Q: The target is the Stress-response A/B barrel domain-containing protein.

Target sequence: MVEHVVLFKWKDDASAEAIEEVGRSIIALKDKVPGIIDLAYGEDFTKTRSQGFTHTLVVRMANKETVAFYDSHPEHVKVVTQIRLILDKILAMDIETPRHLPN

Starting antibody Fv: VH: EVQLVQSGAEVKKPGESLKISCKGSGYGYTFLLIGWVRQMPGKGLEWMGIIIPEKNMIRYSPSFQGQVTISADKSITTAYLQWSSLKASDTAMYYCARGVDEYSLLSFGLWGQGTLVTVSS VL: DIVMTQTPLSSPVTLGQPASISCRSSQSLDPIDGQDGLSWLQQRPGQPPRLLIYEISKRFSGVPDRFSGSGAGTDFTLKISRVEAEDVGVYYCMQTYIVPFTFGGGTKVEIK

In silico complex, binder last:
């Protein structure tokens, strides 16, 4: 199980409409890219510890091979293109979720 | 086999309006996105802006923000570049370009032939 | 804004000899989700630009294998292993990592 975590800061000159449209496109990936188990996207609500990032994406996928498939998928590429048009700063990490052993 | 066909050369006077077009054609053509590039006589290339027609998402270079309008008509796979009031300094060659394919959208692989715009008294 | 600085400005080359064109960015260019945005374009006299290399090192369809691209971070290179007469023109790098997208100033390749 892999958690793909991305933090975004949008350019100051990006409109609220553009930021919202990109958000809708990110959320829609769940239904457009096979292999996404779960997806969450939203604005940081605590704000004081975010180091200037304002939005977070978390994508759960089965394995590392699925992450590579996700990264190259045309629907994902379309969303990355939209992100690049308004992006100021990005930080991304991929982690493997620890396996829970039955007792 | 796919191509971008731009509208023909224009000779205009300062203060006139102009709308030039970039139409995608050929079997299997997909609109994807269109960027606009200016080349002033004897000069290099300048990115003017980009449109993603499906989302009507538009971004301009700061140098061109407020100077031109980029738009598209998805039904005829055509992008437009428009001036409300031309200046002599708008004299240049204007190119449109599309991404390579759905896997490489921001690498401009397909280029129009160019539209020469001449603005003089 | 990211400034792309090309060197040399002019590259006179003997037919059959290699040419190398450098493009340096004003800040590090790192891919988002594995998508690089460094391209090389060729503009022959009187013609529109033509894509040669995209995503740093991918050769576009129909481009001869004598053209190759490499680089990372701030330093990128286009190489022509053996210059032919048809290679005369101006070469531009372009970054599409961050808006506004920007071109290098161009490198004129000519036969001496």
């Amino acid at each position: 199980m892999v958690e793909h975590v991305v933090l975004f800061k949008w350019k100051d000159d990006a409109s609220a409409e553009a930021i919202e449209e990109v958000g809708r496109s990110i959320i829609a990936l769940k239904d457009k890219v096979p292999g996404i188990i779960d997806l969450a996207y939203g604005e940081d609500f605590t704000k004081t510890r975010s180091q200037g990032f304002t939005h977070t994406l978390v994508v759960r996928m089965a394995n590392k091979e699925t992450v590579a498939f996700y990264d190259s998928h045309p629907e994902h590429v379309k969303v990355v293109t939209q992100i690049r048009l308004i992006l100021d700063k990005i930080l991304a990490m991929d982690i493997e979720t620890p396996r829970h052993l039955p007792n | 086999e796919v191509q971008l066909v731009q509208s023909g050369a224009e000779v205009k006077k300062p203060g006139e309006s102009l709308k030039i077009s970039c139409k995608g054609s050929g079997y299997g053509y997909t609109f994807l996105l269109i960027g606009w590039v200016r080349q002033m006589p004897g000069k290099g290339l300048e990115w003017m802006g980009i449109i993603i027609p499906e989302k009507n998402m538009i971004r301009y270079s700061p140098s061109f923000q407020g100077q031109v309008t980029i738009s598209a008509d998805k039904s005829i796979t055509t992008a437009y570049l428009q001036w409300s009031s031309l200046k002599a300094s708008d004299t240049a060659m204007y190119y449109c370009a599309r991404g390579v394919d759905e896997y490489s959208l921001l690498s401009f692989g397909l280029w129009g032939q160019g539209t020469l715009v001449t603005v003089s008294s | 804004d990211i400034v792309m600085t090309q060197t040399p400005l002019s590259s006179p080359v003997t037919l059959g000899q290699p040419a190398s064109i450098s493009c340096r960015s004003s800040q590090s260019l790192d891919p988002i989700d594995g998508q690089d945005g460094l391209s090389w374009l060729q503009q022959r006299p009187g013609q529109p630009p033509r894509l040669l290399i995209y995503e740093i090192s991918k050769r576009f369809s129909g481009v001869p294998d004598r053209f190759s691209g490499s680089g990372a971070g701030t330093d990128f290179t286009l190489k022509i292993s053996r210059v032919e007469a048809e290679d005369v023109g101006v070469y531009y790098c372009m970054q599409t990592y961050i808006v506004p997208f920007t071109f290098g100033g161009g490198t004129k390749v000519e036969i001496k």

A: All structures and binding effects here are computed estimates, which only experiments could confirm.

Q: With each chain numbered sequentially, antibody residues marked HC or LC and target residues unmarked, what does HC L105→W do?

A: HC L105, in CDR-H3, lies against V77, K78 and T81 on a target helix. With tryptophan, predicted affinity increases, and this candidate becomes the current lead. The ring keeps K78 and T81 but gives up V77, while HC E54 gains a salt bridge to K78. The benefit may therefore be partly indirect.

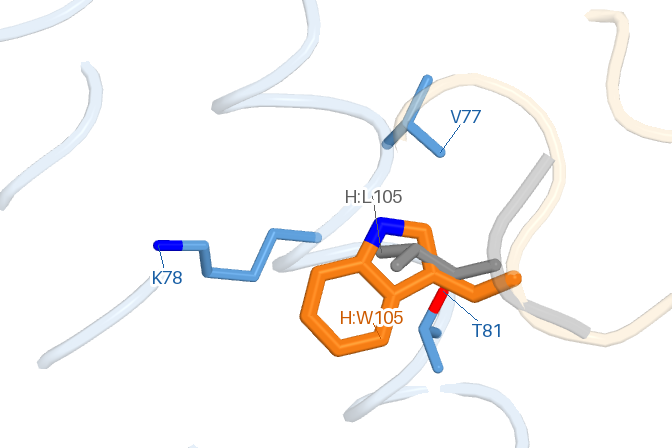
HC L105→W is shown near target V77, K78 and T81, with the old side chain gray, the new one orange and target residues blue. These views use one predicted model apiece and draw its polar contacts as dashes; the description keeps to bonds found in a majority of the models.

Q: What about HC I52→H in CDR-H2?

A: The isoleucine touches Q82 and L85. Predicted binding is about the same, so the change is not kept. Histidine retains only L85. HC L33 picks up T81, but HC I50 and LC F101 lose L85, and the HC E54 salt bridge disappears. These shifts do not readily explain the even result.

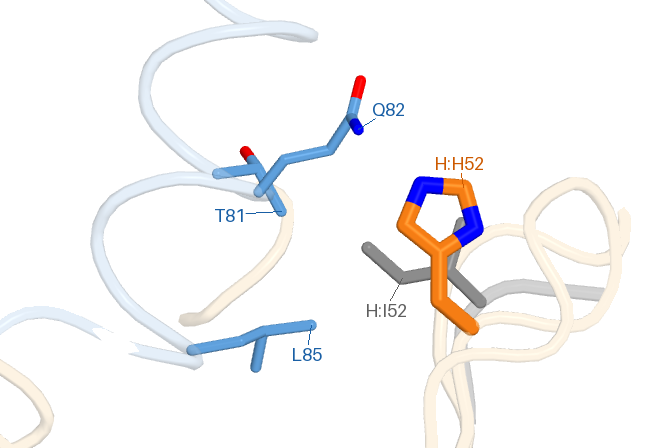
HC I52→H is shown with target T81, Q82 and L85.

Q: How does HC K55→N fare in the same loop?

A: The lysine forms a salt bridge with E21 and rests against Q82. This candidate matches the current lead in silico and does not replace it. Asparagine hydrogen-bonds to E21, and HC M57 reaches V22 and I86, which may make up for the lost charge pair.

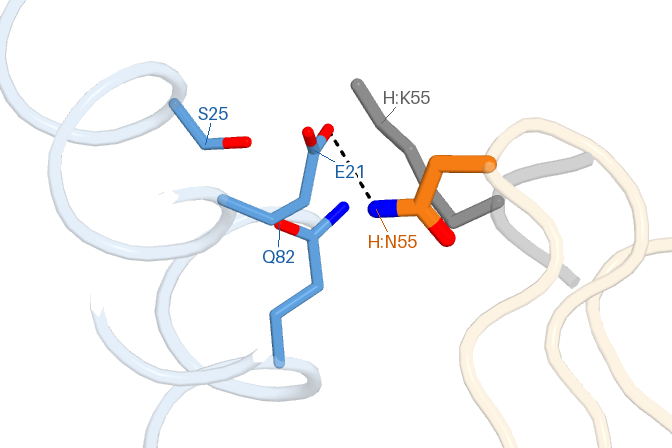
HC K55→N appears beside target E21, S25 and Q82.

Q: What happens with HC E102→K + LC D33→E + LC Y97→E?

A: HC E102 in CDR-H3 touches P74, and LC Y97 in CDR-L3 only grazes R84. LC D33 in CDR-L1 hydrogen-bonds to H4 and H76 but sits near the like-charged D71. Together the changes are predicted to stabilize the complex, and all three enter the current lead.

HC K102 still touches P74, and LC E97 remains peripheral. LC E33 keeps the histidine bonds, reaches V6 and V80, and no longer crowds D71. Its extra methylene plausibly eases charge repulsion, though this candidate alone cannot assign the credit.

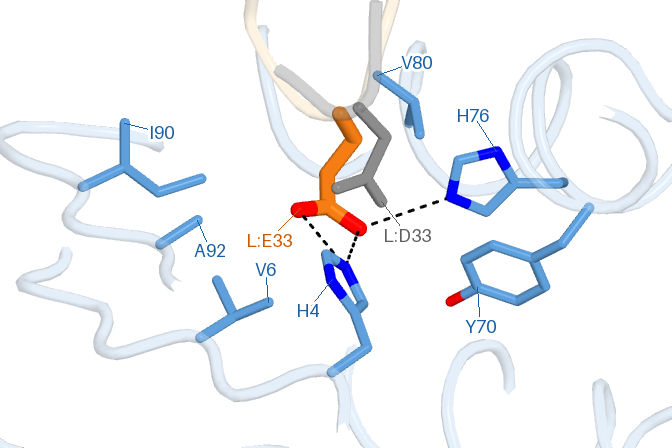
LC D33→E is shown among target residues including H4, V6, H76 and V80.

Q: And if HC W105→L restores the leucine?

A: The tryptophan lies against K78 and T81. Predicted affinity is essentially unchanged, so tryptophan stays. Leucine holds both contacts and regains V77. Either hydrophobic side chain seems to serve here, and the earlier advantage of tryptophan may depend on the surrounding sequence.

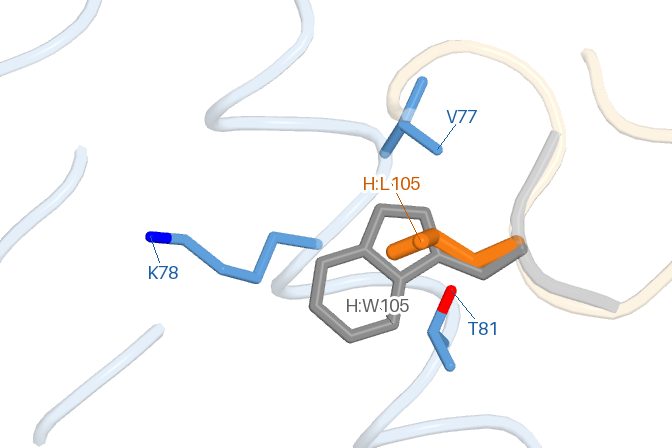
HC W105→L is shown against target V77, K78 and T81.

Q: What does the reversal LC E97→Y do?

A: The glutamate makes only glancing contact with R84. Predicted binding is stronger with tyrosine, which joins the current lead. Tyrosine also just brushes R84, and LC E33 loses its hydrogen bond to H76, so the contacts do not explain the gain. It does suggest that the earlier triple change advanced despite LC E97.

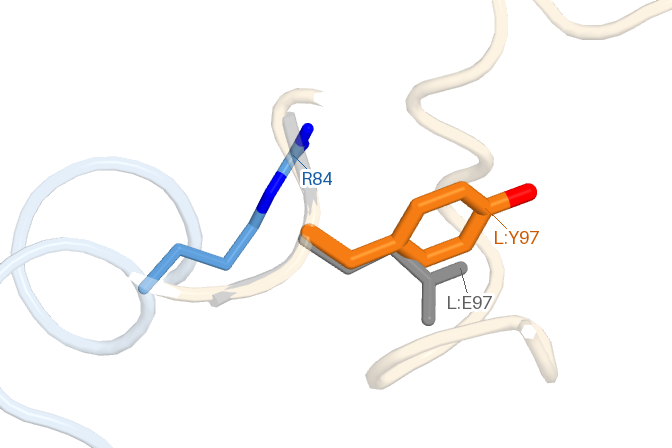
LC E97→Y appears next to target R84.

Q: How about LC I32→F in CDR-L1?

A: The isoleucine nestles against R84 and L87. Predicted affinity decreases sharply, and isoleucine stays. Phenylalanine keeps those partners and adds V80, I83 and I90, but LC E33 leaves V6 and comes close to D71, while LC I98 loses L87. The bulky ring may gain its contacts by pushing its neighbor toward an unfavorable charge.

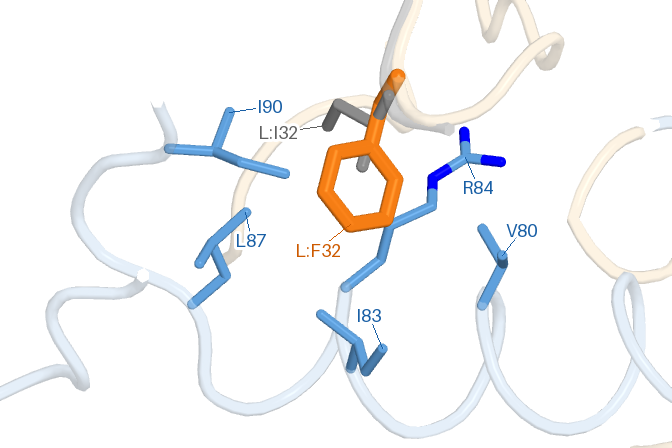
LC I32→F is shown with target V80, I83, R84, L87 and I90.

Q: What comes of HC R59→Y + HC K102→I + LC E33→Y?

A: HC R59 in CDR-H2 forms a salt bridge with D13 and hydrogen-bonds to the L85 backbone. HC K102 touches P74, while LC E33 bonds to H4 and contacts V6 and V80. The candidate underperforms badly in silico and is dropped.

HC Y59 loses the arginine's polar links, and HC I102 keeps P74. LC Y33 retains H4 and V80 but not V6, and a hydrogen bond from LC T96 to R84 disappears. The lost polar links are a plausible cost, though no single change can be blamed.

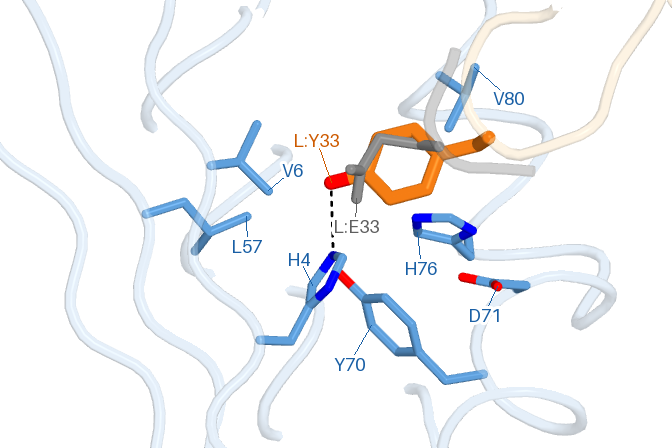
LC E33→Y is shown among target residues including H4, V6, H76 and V80.

Q: And HC Y103→R + LC E33→D + LC Q35→G?

A: HC Y103 in CDR-H3 leans on P74, and LC E33 meets H4, V6 and V80. LC Q35 in CDR-L1 bonds to the D71 backbone and touches V77 and V80. Predicted binding is much weaker, so the current lead stands.

HC R103 trades P74 for a hydrogen bond to the S72 backbone. LC D33 keeps H4 but sits near D71, and LC G35 has no side chain to replace the glutamine's contacts. Repulsion and lost packing probably both contribute.

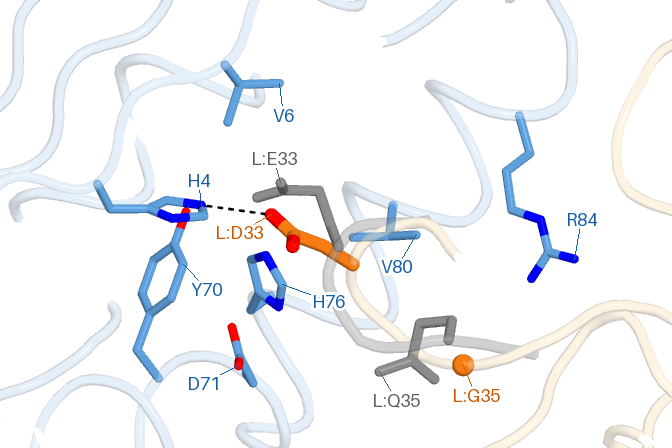
LC E33→D + LC Q35→G is shown with target residues including H4, D71, V80 and R84.

Q: Where does HC K55→N + HC R59→L + LC E33→S land?

A: HC K55 and HC R59 pair with E21 and D13 respectively, and LC E33 reaches H4, V6 and V80. The combination is predicted to diminish binding greatly and is set aside.

HC N55 hydrogen-bonds to E21 and Q82, HC L59 merely rests on L85, and LC S33 bonds to D71 and keeps V80 while losing H4 and V6. Since HC K55→N was neutral in an earlier background, the other two changes are the likelier causes.

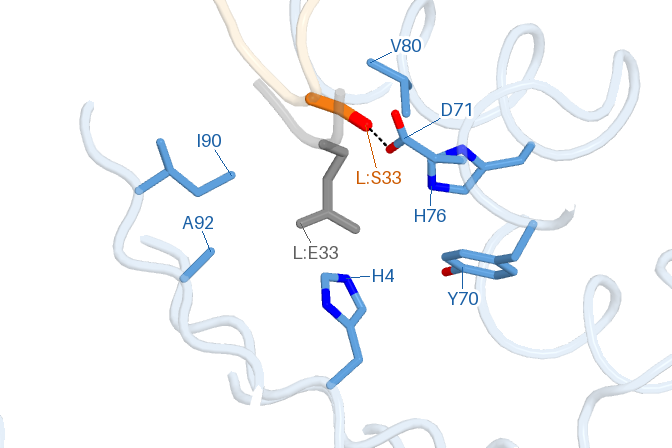
LC E33→S appears among target residues including H4, D71 and V80.

Q: What does LC E33→D do by itself?

A: The glutamate bonds to H4 and lies against V6 and V80. Shortening it is predicted to destabilize the complex severely, so glutamate stays. Aspartate bonds to H76 instead, loses the valine contacts and sits near D71. LC T96 also loses a bond to R84, and LC I98 leaves L87. With the charge unchanged, reach appears to be what matters, which supports a role for LC D33→E in the earlier gain.

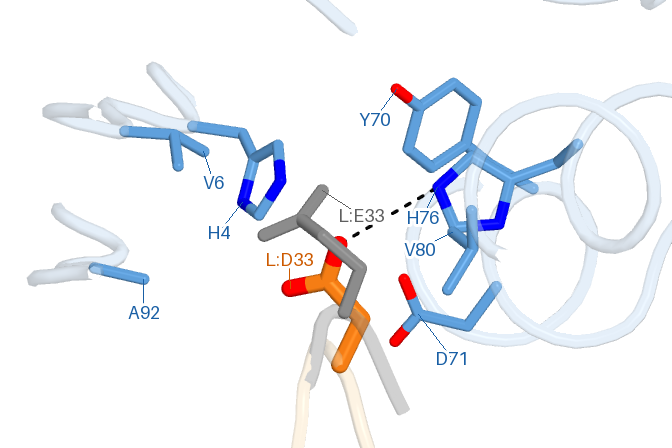
LC E33→D is shown with target residues including H4, V6, D71 and H76.

Q: What about HC D101→N in CDR-H3?

A: The aspartate has no lasting contact with the target. Predicted affinity holds level, and the change is not adopted. Asparagine does not engage the target either, so this charge probably matters little to the interface.

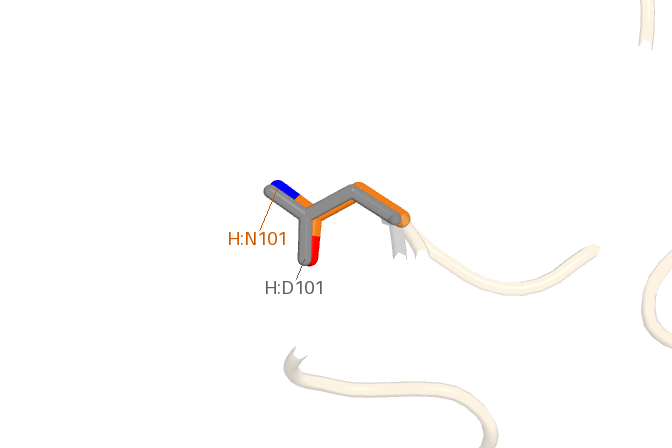
HC D101→N is shown with no target residue near enough to draw.

Q: How does HC M57→V compare?

A: This CDR-H2 methionine touches Q82 and L85. The candidate performs about equally in silico, leaving methionine in place. Valine scarcely reaches L85, which suggests that the longer side chain's contacts add little.

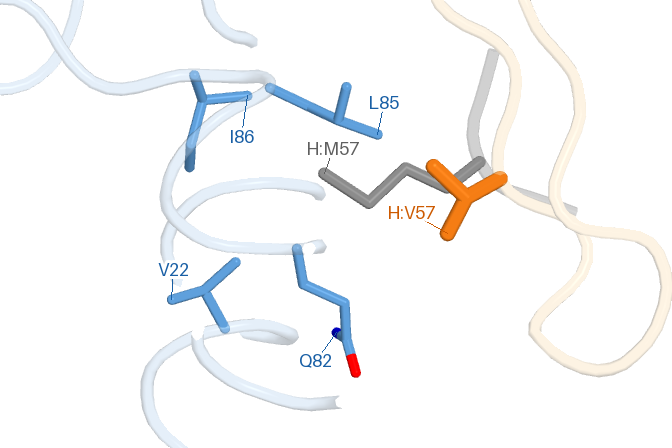
HC M57→V appears with target V22, Q82, L85 and I86.

Q: And HC L106→I in CDR-H3?

A: The leucine sits against T81 and R84. With isoleucine, predicted binding is weaker, so leucine is retained. Isoleucine keeps only R84, while LC T96 loses a bond to R84 and LC F101 loses L85. Branching closer to the backbone may disturb how both antibody chains fit this helix.

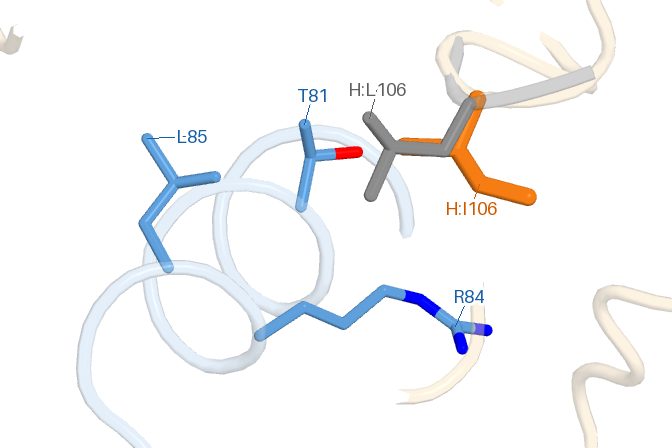
HC L106→I is shown beside target T81, R84 and L85.

Q: What follows from HC Y103→F + LC G34→R + LC V99→D?

A: HC Y103 touches P74, and LC G34 in CDR-L1 hardly meets D71. LC V99 in CDR-L3 contacts L85 and makes a backbone hydrogen bond to K11. Predicted affinity decreases, and none of the changes is kept.

HC F103 and LC D99 preserve the old contacts, and LC R34 adds a salt bridge to D71, but LC E33 loses V6 and LC I98 loses L87. A carboxylate beside the nonpolar L85 could be costly, as could replacing a flexible glycine, and the effects cannot be separated.

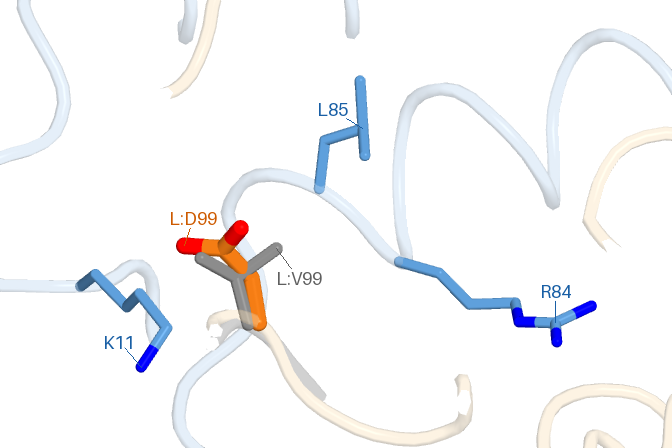
LC V99→D is shown near target K11, R84 and L85.

Q: What is the effect of HC I50→F?

A: This CDR-H2 isoleucine contacts L85. The candidate underperforms in silico and is not carried forward. Phenylalanine still meets L85, but HC E54 loses its salt bridge, HC M57 leaves Q82, and HC R59 no longer lies against L85. LC E33 also nears D71. The ring seems too large to fit without displacing other residues.

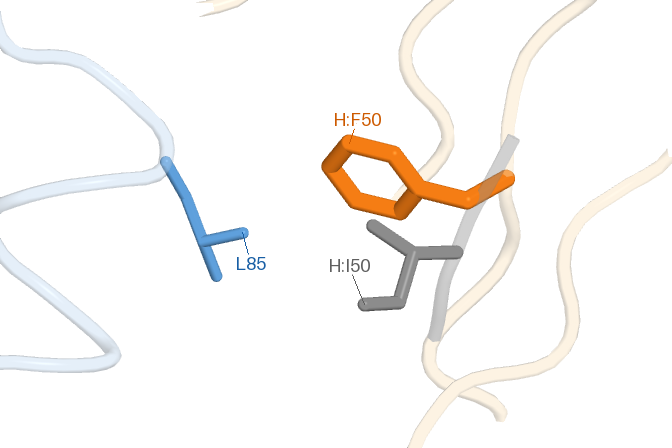
HC I50→F appears against target L85.

Q: How about HC I50→T + LC D36→S + LC F101→Y?

A: HC I50 and the CDR-L3 residue LC F101 both touch L85, while LC D36 in CDR-L1 skims R84. Predicted binding is comparable, so the current lead remains. HC T50 largely withdraws from L85, and LC S36 stays marginal. LC Y101 keeps L85 and adds a hydrogen bond to the R84 backbone, perhaps offsetting the lost packing.

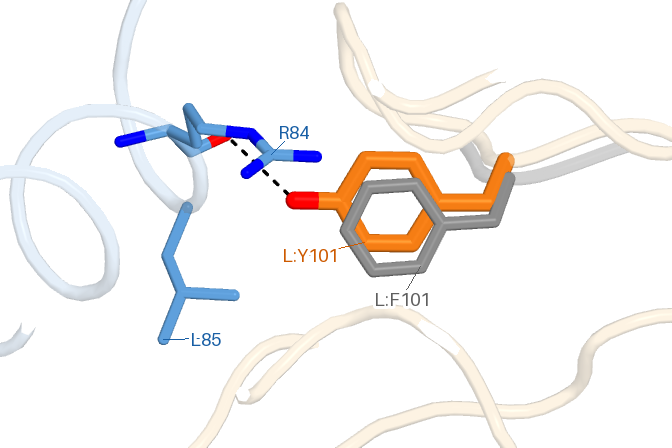
LC F101→Y is shown with target R84 and L85.

Q: Which design comes out best overall?

A: It carries HC E102→K + HC L105→W + LC D33→E. Its predicted binding is much stronger than that of the starting antibody, and its interface is modelled with confidence.

Final sequence: VH: EVQLVQSGAEVKKPGESLKISCKGSGYGYTFLLIGWVRQMPGKGLEWMGIIIPEKNMIRYSPSFQGQVTISADKSITTAYLQWSSLKASDTAMYYCARGVDKYSWLSFGLWGQGTLVTVSS VL: DIVMTQTPLSSPVTLGQPASISCRSSQSLDPIEGQDGLSWLQQRPGQPPRLLIYEISKRFSGVPDRFSGSGAGTDFTLKISRVEAEDVGVYYCMQTYIVPFTFGGGTKVEIK

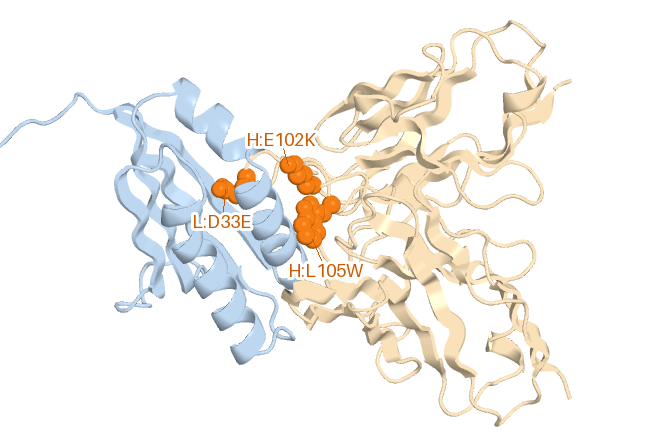
The whole complex is shown with the target pale blue, the antibody pale orange and the side chains that differ from the start as orange spheres.

Q: What does this target want from a binder?

A: The predictions favor snug hydrophobic coverage of the helical stretch from P74 to L85. That means tryptophan or leucine at HC 105, leucine at HC 106, isoleucine at LC 32, and a largely nonpolar rim around L85 that includes HC I50, LC V99 and an aromatic ring at LC 101.

The clearest polar preference is glutamate at LC 33, long enough to bond to H4 and touch V6 and V80 while avoiding D71. HC R59 and LC Q35 also look worth keeping, although they are replaced only in combinations. So does the hydrogen bonding between LC T96 and R84, since predicted affinity decreases whenever it is reduced. HC 52, 55, 57 and 101 tolerate the single changes tried, and the contribution of HC K102 is never isolated.

The predictions disfavor phenylalanine at LC 32 or HC 50, aspartate at LC 33 and isoleucine at HC 106. An added contact or salt bridge appears to be a poor trade when it unsettles the neighboring residues.